# Side-chain changes in a minibinder against Hikeshi

The target is the human protein Hikeshi (HIKESHI).

Target sequence: MFGCLVAGRLVQTAAQQVAEDKFVFDLPDYESINHVVVFMLGTIPFPEGMGGSVYFSYPDSNGMPVWQLLGFVTNGKPSAIFKISGLKSGEGSQHPFGAMNIVRTPSVAQIGISVELLDSMAQQTPVGNAAVSSVDSFTQFTQKMLDNFYNFASSFAVSQAQMTPSPSEMFIPANVVLKWYENFQRRLAQNPLFW

Starting binder, the first template: SDRERLILLAKWAAILLRKALRLARRGNTEEAKELIEKAILYLRRIEKLATTPEEEEIVEQAIEAAQEALQLLEQGKPDEVEEILQEAIELLEELIQ

Structure prediction before any mutation:
Amino acid sequence: MFGCLVAGRLVQTAAQQVAEDKFVFDLPDYESINHVVVFMLGTIPFPEGMGGSVYFSYPDSNGMPVWQLLGFVTNGKPSAIFKISGLKSGEGSQHPFGAMNIVRTPSVAQIGISVELLDSMAQQTPVGNAAVSSVDSFTQFTQKMLDNFYNFASSFAVSQAQMTPSPSEMFIPANVVLKWYENFQRRLAQNPLFW
Amino acid sequence: SDRERLILLAKWAAILLRKALRLARRGNTEEAKELIEKAILYLRRIEKLATTPEEEEIVEQAIEAAQEALQLLEQGKPDEVEEILQEAIELLEELIQ
Repeated sequence: MFGCLVAGRLVQTAAQQVAEDKFVFDLPDYESINHVVVFMLGTIPFPEGMGGSVYFSYPDSNGMPVWQLLGFVTNGKPSAIFKISGLKSGEGSQHPFGAMNIVRTPSVAQIGISVELLDSMAQQTPVGNAAVSSVDSFTQFTQKMLDNFYNFASSFAVSQAQMTPSPSEMFIPANVVLKWYENFQRRLAQNPLFW
Repeated sequence: SDRERLILLAKWAAILLRKALRLARRGNTEEAKELIEKAILYLRRIEKLATTPEEEEIVEQAIEAAQEALQLLEQGKPDEVEEILQEAIELLEELIQ
């Protein structure tokens, strides 16, 4: 249903379902995280008239969860970037998760997604400093993601001498990945919003 | 795959039925009926994707429960609506496994 991405980390696609309408991603070592991307995963969108309220939770000094409303994902905006770097000492928001998270460690935060009626979501106010950061911050996040993809894909490159002919396997020449990376990087530098 | 699509549809249907149950508890009968009707549309899509006799039986029972819940809402029987909707949600959870 949902995905969660942090720059320099593997994408999470297996949220913990804590209720029929509530989903959680764990964020270990959350103090090093500045931005989180939350997005719709799969081919079936929200039911008409529904969307997702997105929350960030971190443990306070007593290990108790503090929840903050970051914003929303909807069929009209199926992915969103949230800044969390300024939220790690903020006050909590009203939230629907209660004390459902059983195991808490001091270094693990959570992203919570609550599926809600759009009318209910319209009455909610996100924390003021969770909005998408400036264009420069987004460009830096995008660059880190591209570097991660390039390094990942390049680690699977094989020499021609190592390849085994197989009609069921497909191969991508390593230079195609490099060309894509360089072209995307150039386009991003010319217009950070071309995407 | 058809199995992944069936699971996603079942998850959305369960969410719709849970929200309808909460609305019915608060006396929001017309809103509850709208969500149950939407859930039935999802259940009929699941019916088309079901490939095993077990899956077919589960979705058929879920449709019957959702249709009965609509009738009970029209009759003003909220206690019986709650039990029937919960039954439908549990059937969907079996599909999801």

Every structure and outcome here reflects a computed prediction of the interface rather than a laboratory measurement.

## 1. Binder positions 26 and 45

Changing arginine 26 to glutamine and arginine 45 to leucine is predicted to be severely damaging. The variant has no reliable placement on Hikeshi, and the template stands. Neither arginine makes a lasting contact with the target, so the contacts do not explain the loss.

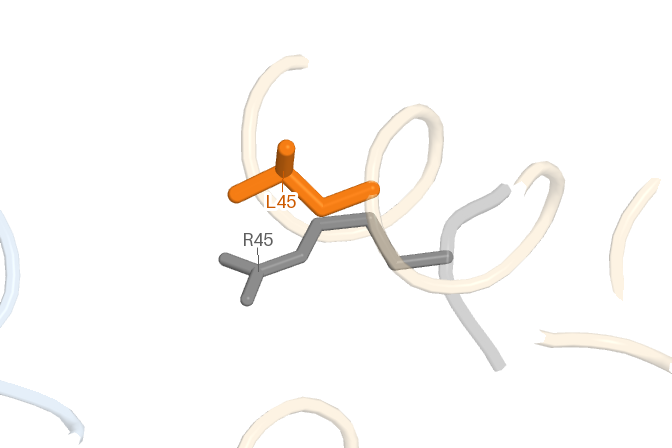
Arginine 45 to leucine, with the old side chain gray and the new one orange; target residues, otherwise blue, are too distant to appear. The close-ups each come from a single predicted structure, whose polar contacts are dashed; some don't hold up in repeat predictions, and the text doesn't count them.

## 2. Binder positions 15 and 26

Isoleucine 15 to phenylalanine, with arginine 26 to glutamine, is predicted to be highly damaging. In the template, Ile15 of the first helix sits against the target's Glu20, Asp21, Met50 and Val115. The variant forms no convincing complex, perhaps because an aromatic ring is too bulky for that site.

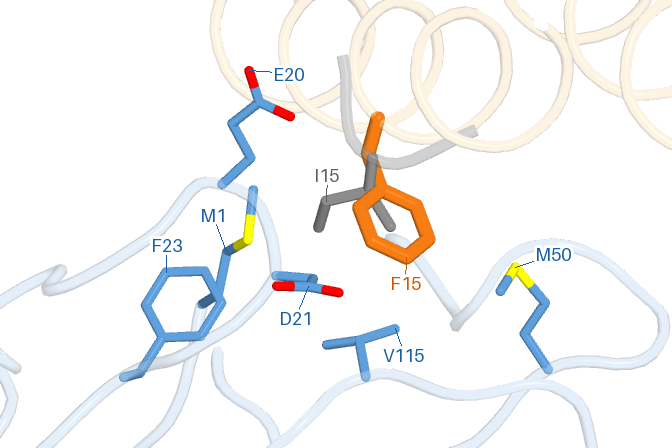
Isoleucine 15 to phenylalanine, among target residues including Glu20, Asp21, Met50 and Val115.

## 3. Binder positions 15 and 26

Pairing isoleucine 15 to methionine with arginine 26 to glutamine is also predicted to be severely damaging, leaving the binder's placement uncertain. Methionine is hydrophobic and flexible, so the site beside the target's Met50 and Val115 may need isoleucine's compact, branched shape. The change at position 26 could also contribute.

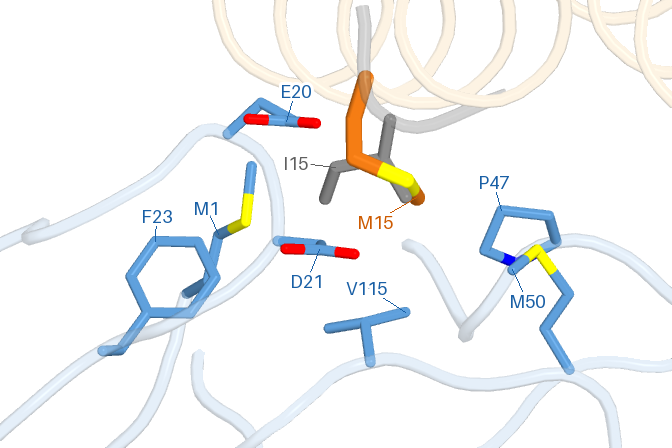
Isoleucine 15 to methionine, with target residues including Phe23, Pro47, Met50 and Val115.

## 4. Binder positions 19 and 26

Lysine 19 to methionine, with arginine 26 to glutamine, is predicted to be slightly advantageous, and this variant becomes the template. On the target, the lysine forms a salt bridge with Asp21, rests against Met50 and hydrogen-bonds to the Val115 backbone. Methionine trades these for hydrophobic contact with the target's Leu117.

Neither change can be credited alone. The binder's Gln26 has no persistent partner but is compatible with a modelled complex, which suggests that its companions caused the earlier losses.

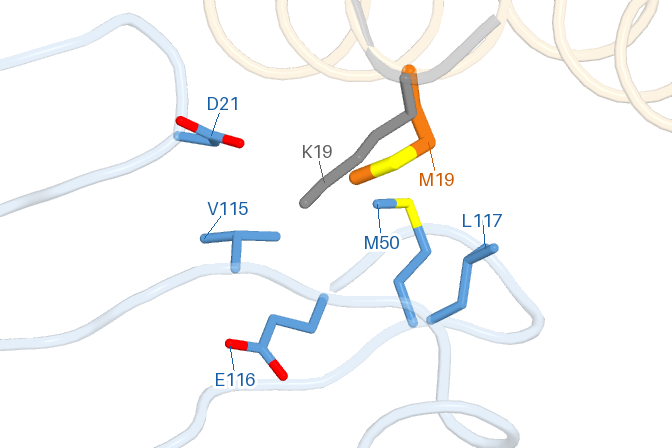
Lysine 19 to methionine, near the target's Asp21, Met50, Val115 and Leu117.

## 5. Binder positions 19 and 23

Changing methionine 19 to lysine and leucine 23 to phenylalanine is predicted to be tolerated, with no real gain, so the template stays. Lys19 recovers its links to the target's Asp21, Met50 and Val115. Phe23 reaches the target's Leu117, whereas the leucine had no regular contact. These added interactions do not explain the level outcome.

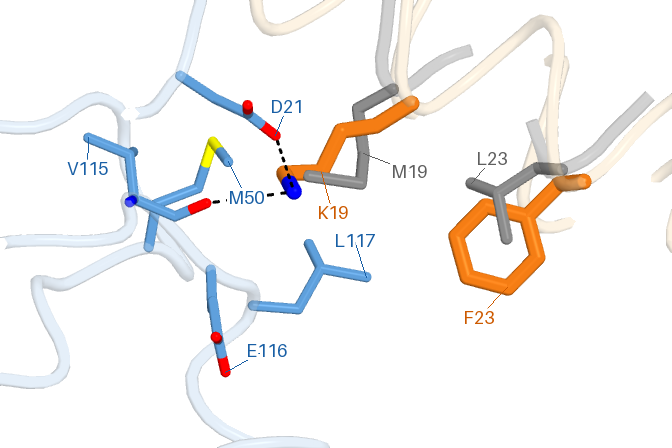
Methionine 19 to lysine and leucine 23 to phenylalanine, with the target's Asp21, Met50, Val115 and Leu117.

## 6. Binder positions 8 and 19

Leucine 8 to threonine, together with methionine 19 to lysine, is predicted to be advantageous, and both changes are kept. Lys19 again pairs with the target's Asp21 and bonds to its Val115 backbone, replacing methionine's contact with Leu117. The smaller Thr8 still touches the target's Ile44 but no longer its Met1.

Neighbours adjust too. The binder's Lys11 gains a hydrogen bond to target Gln17 and its Ile15 gains contact with target Met50, while its Trp12 loses both packing and a backbone hydrogen bond with target Ile44. The benefit may come from a small resettling of the first helix.

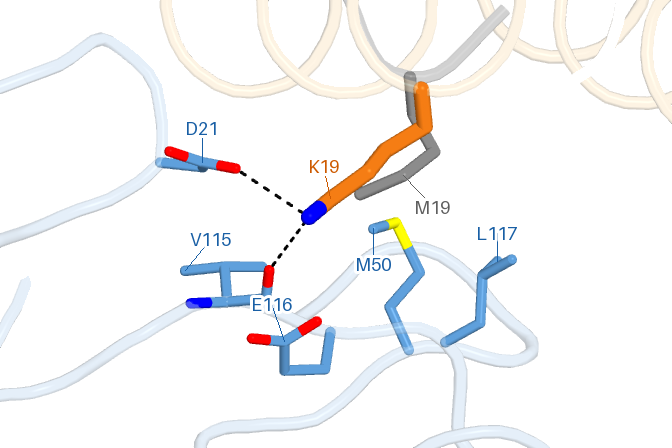
Methionine 19 to lysine, beside the target's Asp21, Met50, Val115 and Leu117.

## 7. Binder positions 8 and 9

The variant with threonine 8 to leucine and leucine 9 to alanine is predicted to be severely damaging and is set aside. Both template residues lie against the target's Ile44, and after the changes no dependable binding arrangement emerges. Earlier templates accommodate Leu8, so the likelier cause is that alanine is too short to cover Ile44.

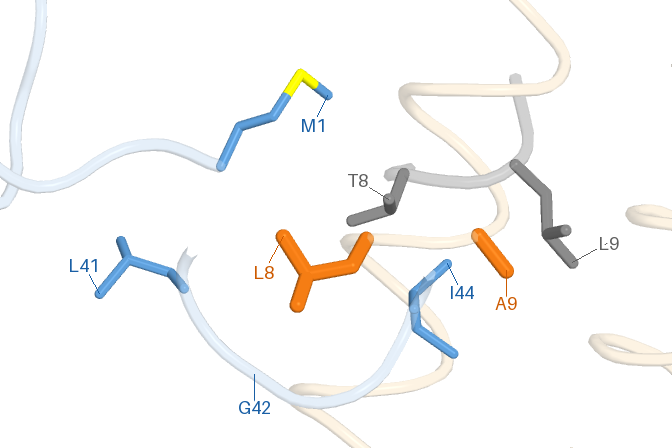
Threonine 8 to leucine and leucine 9 to alanine, with the target's Met1, Leu41, Gly42 and Ile44.

## 8. Binder positions 8, 22, 31, 41 and 93

This variant combines threonine 8 to isoleucine, arginine 22 to glutamate, glutamate 31 to arginine, leucine 41 to glutamate and glutamate 93 to lysine. The set is predicted to be strongly advantageous and becomes the template.

On the fourth helix, Lys93 turns a like-charge encounter with the target's Glu20 into a salt bridge. On the second, Arg31 forms a new salt bridge with the target's Asp119. Ile8 offers target Ile44 a more hydrophobic neighbour, and the binder's Trp12 regains its hydrogen bond to that residue's backbone.

The binder's Glu41 has no stable partner, and position 22 merely swaps one like-charge neighbour on the target, Lys22, for another, Asp21. Better charge matching plausibly contributes, but no single change is isolated.

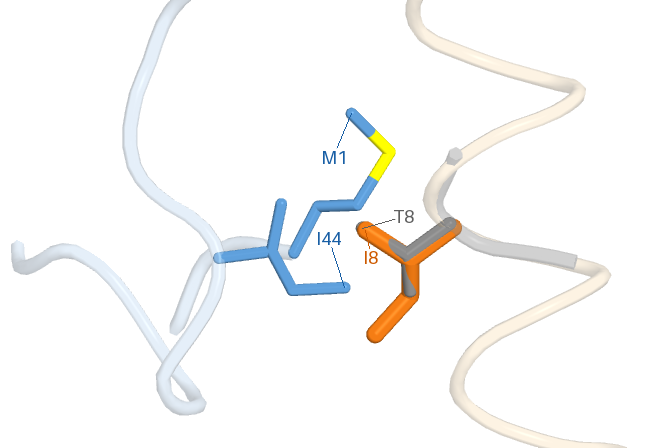
Threonine 8 to isoleucine, next to the target's Met1 and Ile44.

## 9. Binder position 15

On its own, isoleucine 15 to lysine is predicted to be severely damaging. The template's Ile15 nestles among the target's Glu20, Asp21, Phe23, Met50 and Val115, while the variant cannot be placed with confidence. Despite the two nearby acids, burying a long, charged side chain against hydrophobic groups probably costs too much. Isoleucine stays.

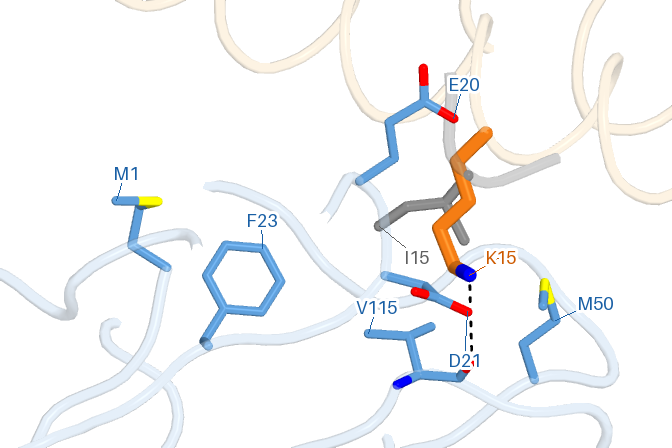
Isoleucine 15 to lysine, among the target's Glu20, Asp21, Phe23, Met50 and Val115.

## 10. Binder position 22

Glutamate 22 to glutamine is predicted to be tolerated and essentially neutral, leaving the template unchanged. The amide removes a negative charge near the target's Asp21 without establishing a contact of its own. That repulsion appears to cost little, possibly because solvent screens it.

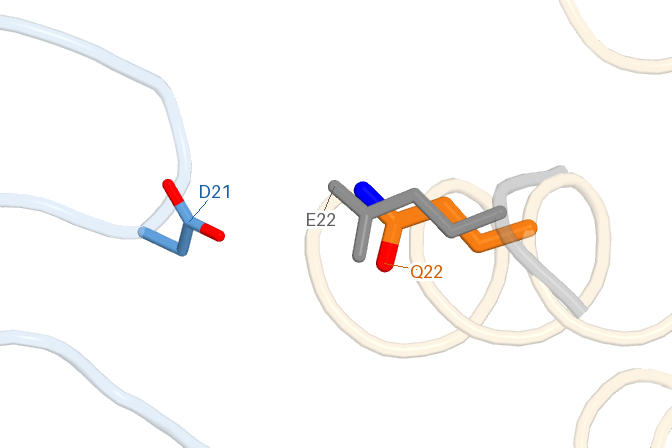
Glutamate 22 to glutamine, near the target's Asp21.

## 11. Binder positions 23, 90 and 96

Together, leucine 23 to methionine, glutamate 90 to arginine and isoleucine 96 to tyrosine are predicted to be slightly advantageous, and all are carried forward. Met23 keeps the contact that Leu23 now makes with the target's Leu117. Arg90 removes an acid near the target's Glu20, though it forms no lasting bridge, and Tyr96 newly grazes the target's Gln17 and Glu20. Reduced repulsion may help, but the small gain belongs to the group.

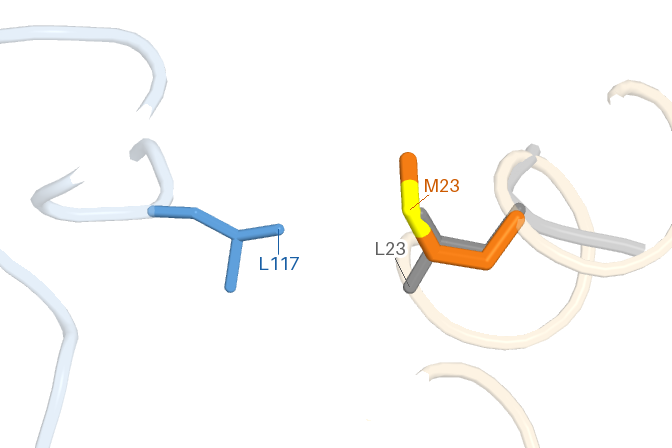
Leucine 23 to methionine, beside the target's Leu117.

## 12. Binder positions 23, 26 and 34

Changing methionine 23 to leucine, glutamine 26 to lysine and glutamate 34 to tyrosine is predicted to be tolerated, without improving on the template. Either residue at position 23 meets the target's Leu117. Lys26 finds no regular partner, and Tyr34 only brushes the target's Glu48. A new contact between binder Ala14 and target Glu20 brings no evident benefit.

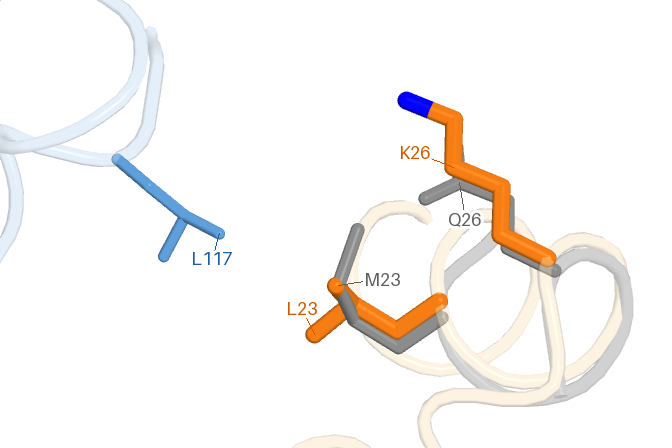
Methionine 23 to leucine and glutamine 26 to lysine, with the target's Leu117.

## 13. Binder positions 26 and 34

Glutamine 26 to arginine with glutamate 34 to tyrosine is predicted to be neutral, and the template is retained. Position 26 still does not engage the target, and Tyr34 again just skims its Glu48. Both positions seem peripheral to recognition.

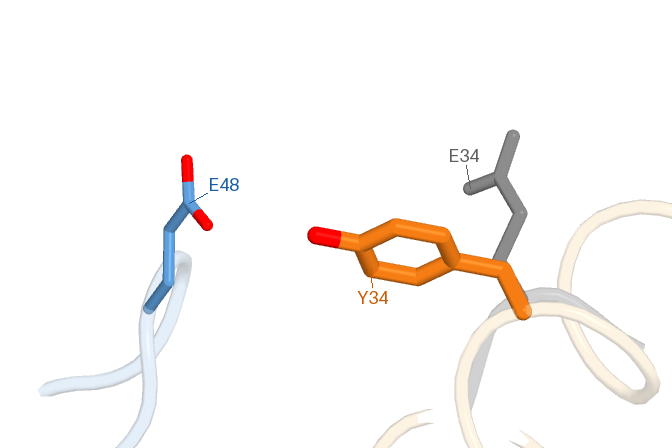
Glutamate 34 to tyrosine, near the target's Glu48.

## 14. Binder positions 11, 26 and 34

The combination of lysine 11 to glutamate, glutamine 26 to lysine and glutamate 34 to tyrosine is predicted to be damaging and is not adopted. Lys11 lies along the target's Met1 and Gln17 and hydrogen-bonds to the latter, whereas Glu11 keeps only the Met1 contact. New packing of binder Trp12 against target Ile44 and a salt bridge from binder Lys19 to target Glu116 do not compensate. The other two changes are tolerated in variant 12, so position 11 is the probable cause.

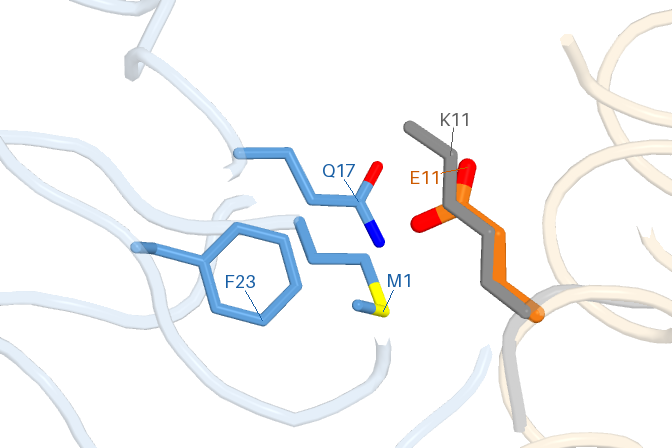
Lysine 11 to glutamate, with the target's Met1, Gln17 and Phe23.

## The resulting design and what Hikeshi favors

Variant 11 is the best overall, with a confidently modelled interface and a large predicted advantage over the start.

Final sequence: SDRERLIILAKWAAILLRKALEMARQGNTERAKELIEKAIEYLRRIEKLATTPEEEEIVEQAIEAAQEALQLLEQGKPDEVEEILQEAIRLLKELYQ

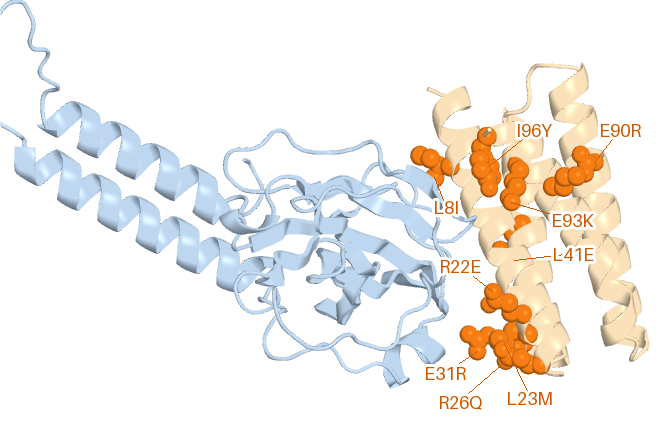
The final complex, with Hikeshi pale blue, the binder pale orange and side chains that differ from the start as orange spheres.

The predictions favor an interface carried by the binder's first helix. At its centre is the compact, branched Ile15, against the target's Met50 and Val115. The binder's Trp12, never varied, spans the target's Met1, Met40, Pro45 to Pro47 and Val115, and hydrogen-bonds to the loop backbone. Aliphatic side chains complete the patch: Ile8 and Leu9 on target Ile44, Leu16 on target Pro47 and Met50, and Leu35 with methionine or leucine 23 on target Leu117.

Around this core, the favored designs present positive side chains. The binder's Arg18 and Lys93 meet target Glu20, its Lys19 meets Asp21, its Arg31 meets Asp119, and its Lys11 donates a hydrogen bond to Gln17. Binder positions 22, 26 and 34 allow some latitude.

The predictions argue against aromatic, long or charged replacements at position 15. More tentatively, because these changes come in combinations, they disfavor alanine at 9, leucine at 45, and acids at 11 or facing the target's Glu20.